# Nanobody replacements at the surface of a GST N-terminal domain

The target was a GST N-terminal domain-containing protein from Saprolegniaceae, possibly just one domain of it.

Target sequence: MTFPTLKLTYFDMTGRAELVRLALHAGGIPFEDERLTREQFGAVKPTLPFKQVPTLTVDGVVMAQSHAMARYAGRLSGLYPTEALEAFRVDELLAASDDTLAKLMPSFREQDPAKPAHA

Starting nanobody: QVQLVETGGGLVQPGGSLRLSCAASGFTFSKSGMGWARQVPGKGLEWVSYIYRGGIASYQDSVKGRFTISRDNAKSTVYLQMNSLKPEDTAVYYCATPKVYTSTSPEGFSWGQGTQVTVSS

Structure prediction before any mutation:
Amino acid sequence: MTFPTLKLTYFDMTGRAELVRLALHAGGIPFEDERLTREQFGAVKPTLPFKQVPTLTVDGVVMAQSHAMARYAGRLSGLYPTEALEAFRVDELLAASDDTLAKLMPSFREQDPAKPAHA
Amino acid sequence: QVQLVETGGGLVQPGGSLRLSCAASGFTFSKSGMGWARQVPGKGLEWVSYIYRGGIASYQDSVKGRFTISRDNAKSTVYLQMNSLKPEDTAVYYCATPKVYTSTSPEGFSWGQGTQVTVSS
């Protein structure tokens, strides 16, 4: 039985996974919060859909892209709007949060997530 | 604190129906998911069904099409309608709600006391 089998995989940090963790938490959705070391990431990286984390494993299927994961969590919980303009506003905020993260962690966004920050 | 009280269990013939209810208190029911799990004596717990706060439901393969989970937020109650019951459905049925969202193991949930369902001729 795969229910309730959602596994979020990222590093032991907030980063891009924090949006997904918050969406799952706000939606009241249980999930396994898997936090990889850099060595563990190196071992699994070749098998990932985009060779990147975070990933969300849904019933054994590894899914990618943090905004898609957050929208999925919203759909499961009824928090993602069905009205077109309201959904657009949510998508706008997701994109804006990604822009803010990119300003704070440019080496992370532009390079292998397994590598340490340059600071 | 969190309290979950299951009712509606009993003895039923194969092919029969039962409706389980779980009355919840001590948390904001409408913001939480709710689930049913069952335990055959001498075996571990297995998830039967889960309903997310938005009303989307998930089911174990062996009960799909026979069982229906539903919720009534006004009454802080979750239900399990069990139709076409089989001897294999005999178990203690427990209601559950998450207390730690970063775990899907039994320890991450609050549990009721359980209600016995026995399917036998």

The site joined the target's N-terminus, the loop and strand from G28 to D33, and helix ends around A26 and L76. The nanobody met it mainly through CDR2 and CDR3. Numbering runs sequentially along each chain, without an antibody scheme. Every structure and every gain, loss or tie below was calculated, not measured.

## Trial 1: G33→F

The binder's G33, in CDR1, only grazed target G28. With phenylalanine there, computed binding went up, and this design became the current lead. The ring packed against target P30, probably filling space that glycine left empty, although binder W47 and Y50 lost some contacts.

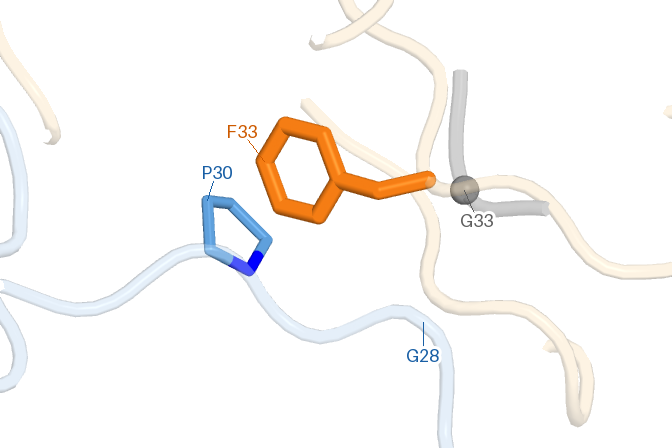
G33→F beside target G28 and P30, with the old side chain gray, the new one orange and target residues blue. Only one of the repeated predictions is pictured each time, with dashes for its possible hydrogen bonds; the description keeps to bonds found in a majority of the models.

## Trial 2: S103→P

In CDR3, S103 shared a backbone hydrogen bond with target F31. Proline was strongly disfavored by the calculation, and no reliable pose emerged. Its ring restricts the backbone and removes the amide hydrogen, which may have distorted this loop.

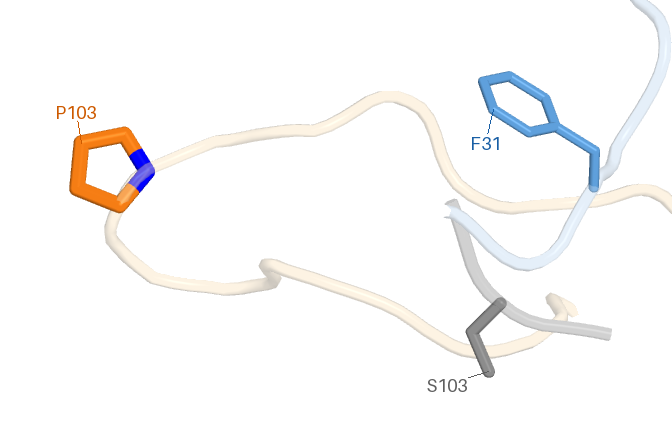
S103→P near target F31, overlaid on the earlier pose.

## Trial 3: Y101→R/T102→L

CDR3's Y101 lay against target G28, I29 and P30, with a backbone hydrogen bond to F31, while T102 touched target F31 and D33. Predicted binding was greatly reduced, leaving the placement uncertain. Losing the flat ring or crowding the strand with leucine could have been responsible.

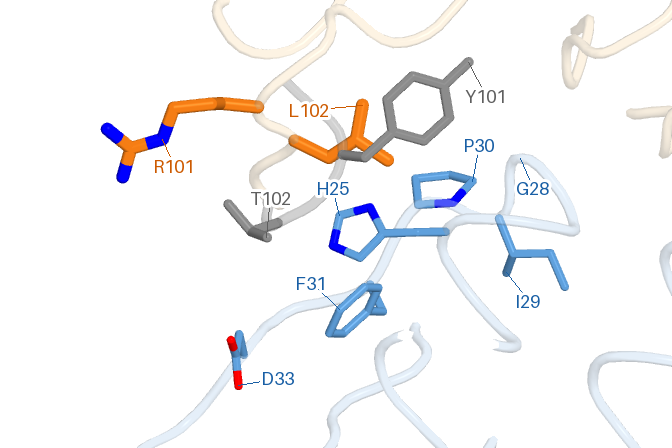
Y101→R/T102→L near target G28 to F31 and D33, overlaid on the earlier pose.

## Trial 4: I56→Y/F109→Y

CDR2's I56 rested on target L76, and CDR3's F109 on target P30. The variant scored about level with the current lead and was not kept. Y56 still met L76, while Y109 moved to target F3, so nonpolar packing was apparently exchanged without much gain.

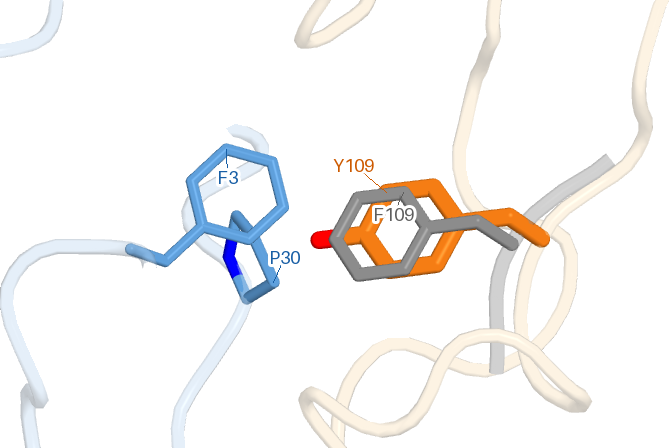
F109→Y with target F3 and P30.

## Trial 5: I56→V/S103→E

These replacements changed the binder's contact with target L76 and its backbone partner for target F31. Computed binding went down sharply, with no dependable pose. Valine may have reached L76 poorly, or glutamate may have been repelled by the target's acidic E32 and D33.

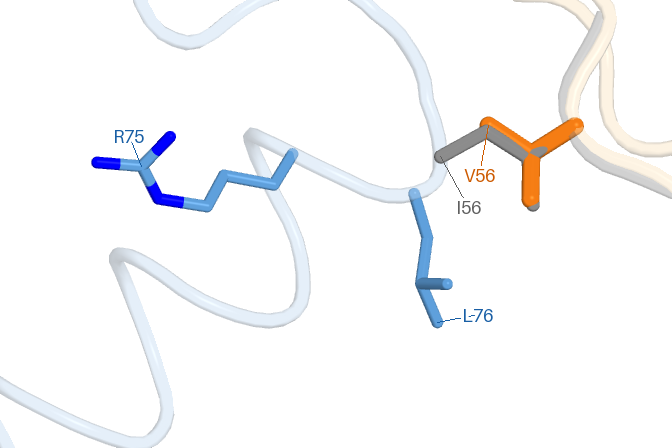
I56→V near target R75 and L76, overlaid on the earlier pose.

## Trial 6: S58→R/S103→N

CDR2's S58 had no persistent target contact in the current lead, while S103 had its backbone bond to target F31. The pair was predicted to boost binding, and both replacements were carried forward. R58 formed a salt bridge with target D59, N103 only brushed F31, and binder F109 left target P30. The charge pairing was a plausible benefit, though it was not tested alone. Evidently the backbone bond at binder position 103 was dispensable.

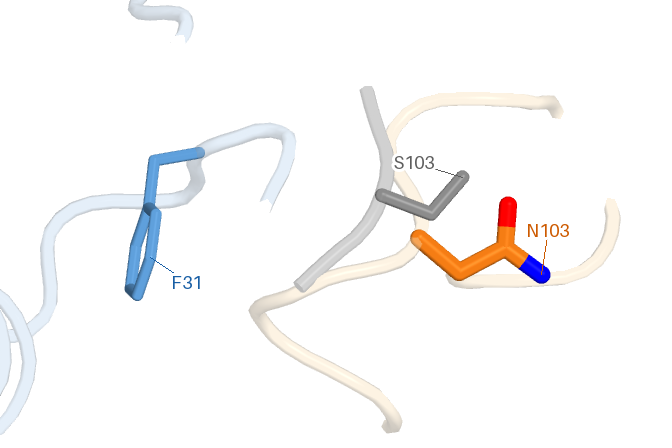
S103→N beside target F31.

## Trial 7: F33→R/G54→N

Binder F33 covered target F3 and P30, and CDR2's G54 made a backbone hydrogen bond with target S77. This variant scored far below the current lead and could not be placed reliably. Arginine probably suited the nonpolar patch poorly, and asparagine may have strained a turn that relied on glycine.

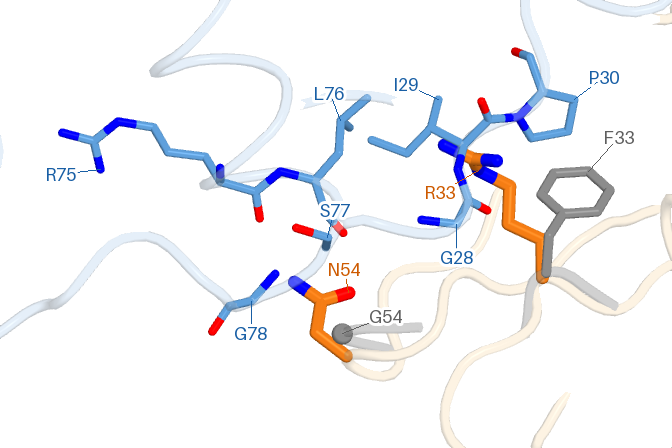
F33→R/G54→N near target P30, L76 and S77, overlaid on the earlier pose.

## Trial 8: K31→L/T104→P

CDR1's K31 skimmed target G27 and G28, while CDR3's T104 packed against target P30 and F31. Predicted binding was reduced. L31 remained just as peripheral, but P104 contacted target P4 and E32 instead, suggesting that proline had redirected the loop.

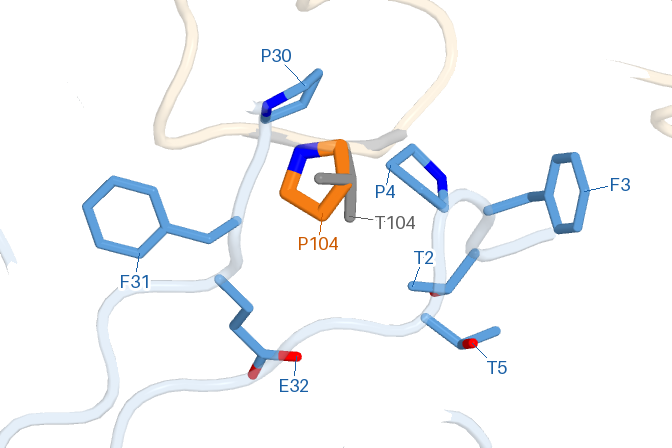
T104→P with target P4, P30, F31 and E32.

## Trial 9: K31→L/F109→Y

The marginal K31, near target G27 and G28, was replaced along with F109, which now lay on target F3. Predicted binding was essentially unchanged, and the current lead stayed. L31 grazed target G28 and Y109 grazed target P30. Leucine's apparent tolerance here pointed toward proline as the likelier problem in trial 8.

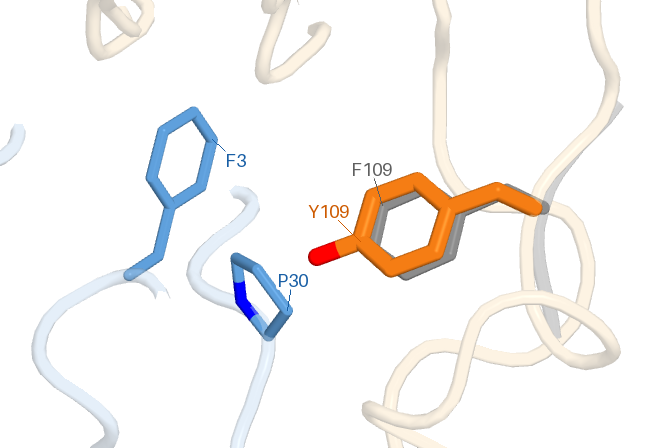
F109→Y near target F3 and P30.

## Trial 10: Y52→R/F109→L

CDR2's Y52 spanned target I29 and L76, and binder F109 touched target F3. The replacements were predicted to diminish binding severely, and no trustworthy pose resulted. Two aromatic rings disappeared together, and a charge between isoleucine and leucine may have been especially costly.

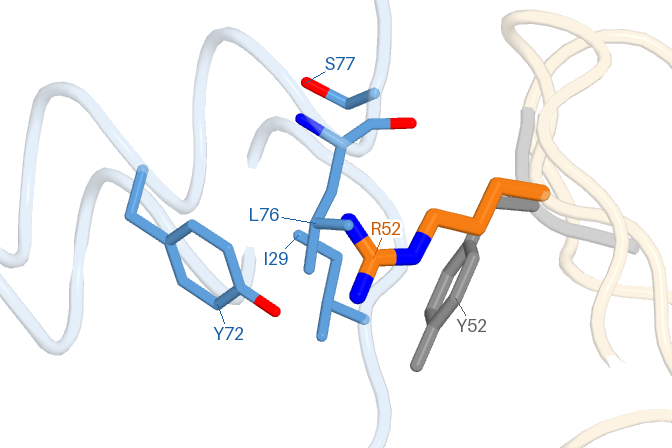
Y52→R near target I29 and L76, overlaid on the earlier pose.

## Trial 11: Y50→K/R53→S

In CDR2, Y50 touched target P4. R53 hydrogen-bonded to the backbone of target A26 and lay along G27, S77 and L79. Computed binding went down. K50 met target F3, while S53 made only a hydrogen bond to the target's S77 backbone. Serine was probably too short to span both helix ends, though losing the tyrosine could also have mattered.

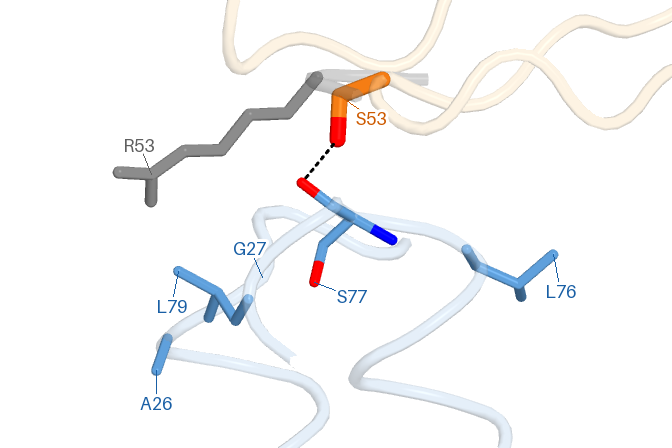
R53→S with target A26, G27, S77 and L79.

## Trial 12: Y50→F/T102→S

Binder Y50 sat against target P4, and T102 against target F31 and D33. The pair was heavily disfavored by the calculation. The pose shifted, with F50 touching target M1 and P4 and S102 retaining only F31. Just a hydroxyl and a methyl group had gone, so either may have helped position the nanobody.

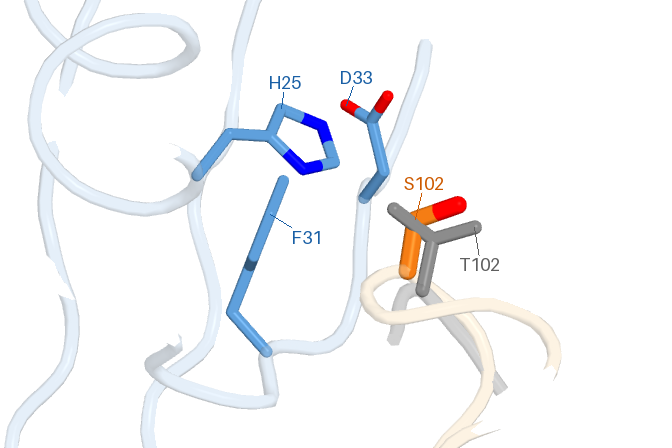
T102→S near target F31 and D33.

## Trial 13: Y50→S/Y101→D

Here the replaced tyrosines were Y50, on target P4, and Y101, which covered target G28 to P30 and bonded to F31's backbone. Predicted binding was much reduced, and the pose was unresolved. Small polar side chains likely could not replace the rings' broad packing surfaces.

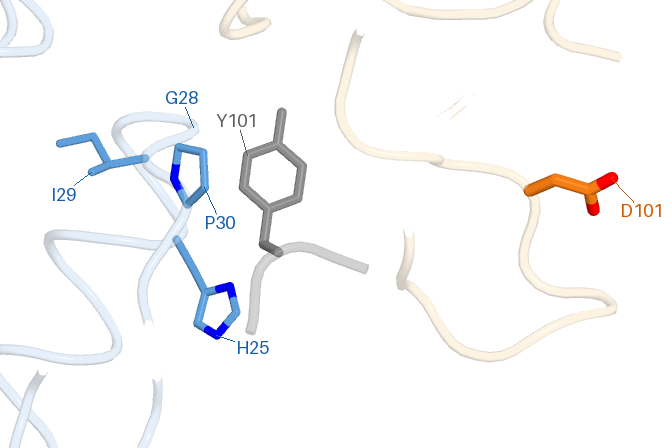
Y101→D near target H25 and G28 to P30, overlaid on the earlier pose.

## Trial 14: S30→H/F109→Y

CDR1's S30 made no lasting target contact, while binder F109 rested on target F3. The variant scored above the current lead and replaced it. H30 also lacked steady contacts, but Y109 met target T2 and F3. Binder A96 gained target F3, W111 gained T2, and T104 traded P30 for T5.

A closer fit around the target's N-terminus may have helped. However, F109→Y had appeared in two neutral pairs, so neither replacement could take the credit alone.

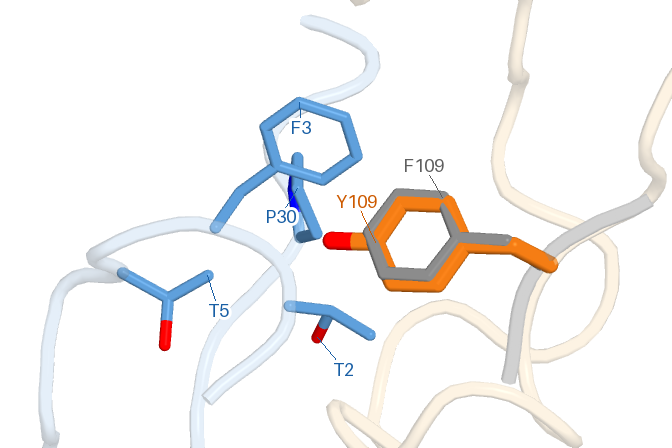
F109→Y with target T2, F3, T5 and P30.

## Trial 15: R53→K/Y101→T

Binder R53 bridged target A26 and the region around S77, while Y101 covered target G28 to P30 and bonded to F31's backbone. The calculation disfavored this pair. K53 kept all of arginine's contacts. T101 kept the backbone bond and added a hydrogen bond to target H25, but lost P30. Binder T104 returned from target T5 to P30, and Y50 and A96 left target F3. The extra hydrogen bond apparently did not offset the lost packing.

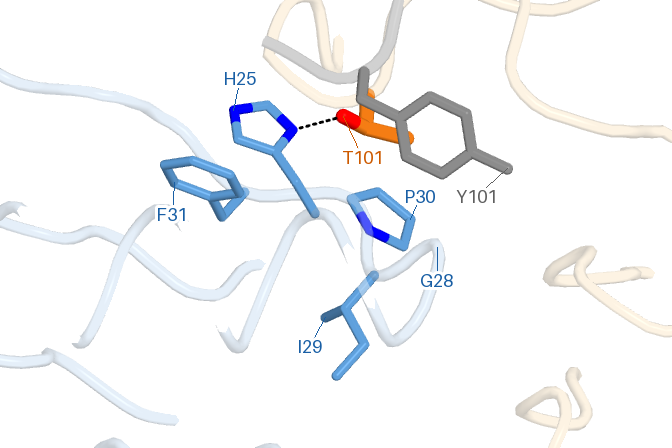
Y101→T with target H25 and G28 to F31.

## Trial 16: F33→R/Y101→F

Binder F33 lay on target F3 and P30, and Y101 along target G28 to F31. Computed binding went down steeply, without a credible pose. F33→R had now appeared in two such losses, making it the likelier cause, though removing the tyrosine hydroxyl was never tested separately.

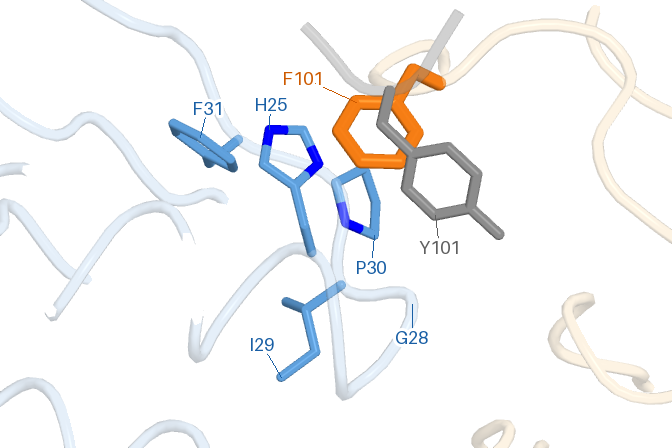
Y101→F near target H25 and G28 to F31, overlaid on the earlier pose.

## The final design and the target's preferences

The best design came from trial 14 and carried S30→H/G33→F/S58→R/S103→N/F109→Y. Its predicted binding was greatly improved over the start, with moderate confidence in the modelled interface.

Final sequence: QVQLVETGGGLVQPGGSLRLSCAASGFTFHKSFMGWARQVPGKGLEWVSYIYRGGIARYQDSVKGRFTISRDNAKSTVYLQMNSLKPEDTAVYYCATPKVYTNTSPEGYSWGQGTQVTVSS

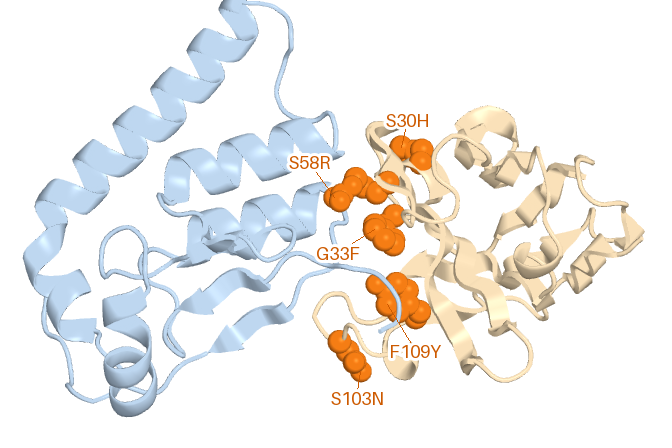
The final complex, with the target pale blue, the binder pale orange and side chains that differ from the start as orange spheres.

The predictions favored aromatic cover for the target's nonpolar surface: binder F33 on F3 and P30, W47, Y50 and Y109 around the N-terminus, Y52 on I29 and L76, and Y101 along G28 to P30. Polar anchors bordered this packing, with binder R53 at target A26, R58 at D59, and the backbones of G54 and Y101 at S77 and F31. Threonines at binder positions 102 and 104 lay along target F31 to D33.

Binder positions 31 and 56 appeared to tolerate leucine and tyrosine, respectively. The calculations argued against proline at 103 and probably 104, against charges in place of the interface rings, and against trimming Y50, R53, Y101 or T102. Most of those cautions came from paired replacements, so they remained inferences about the individual positions.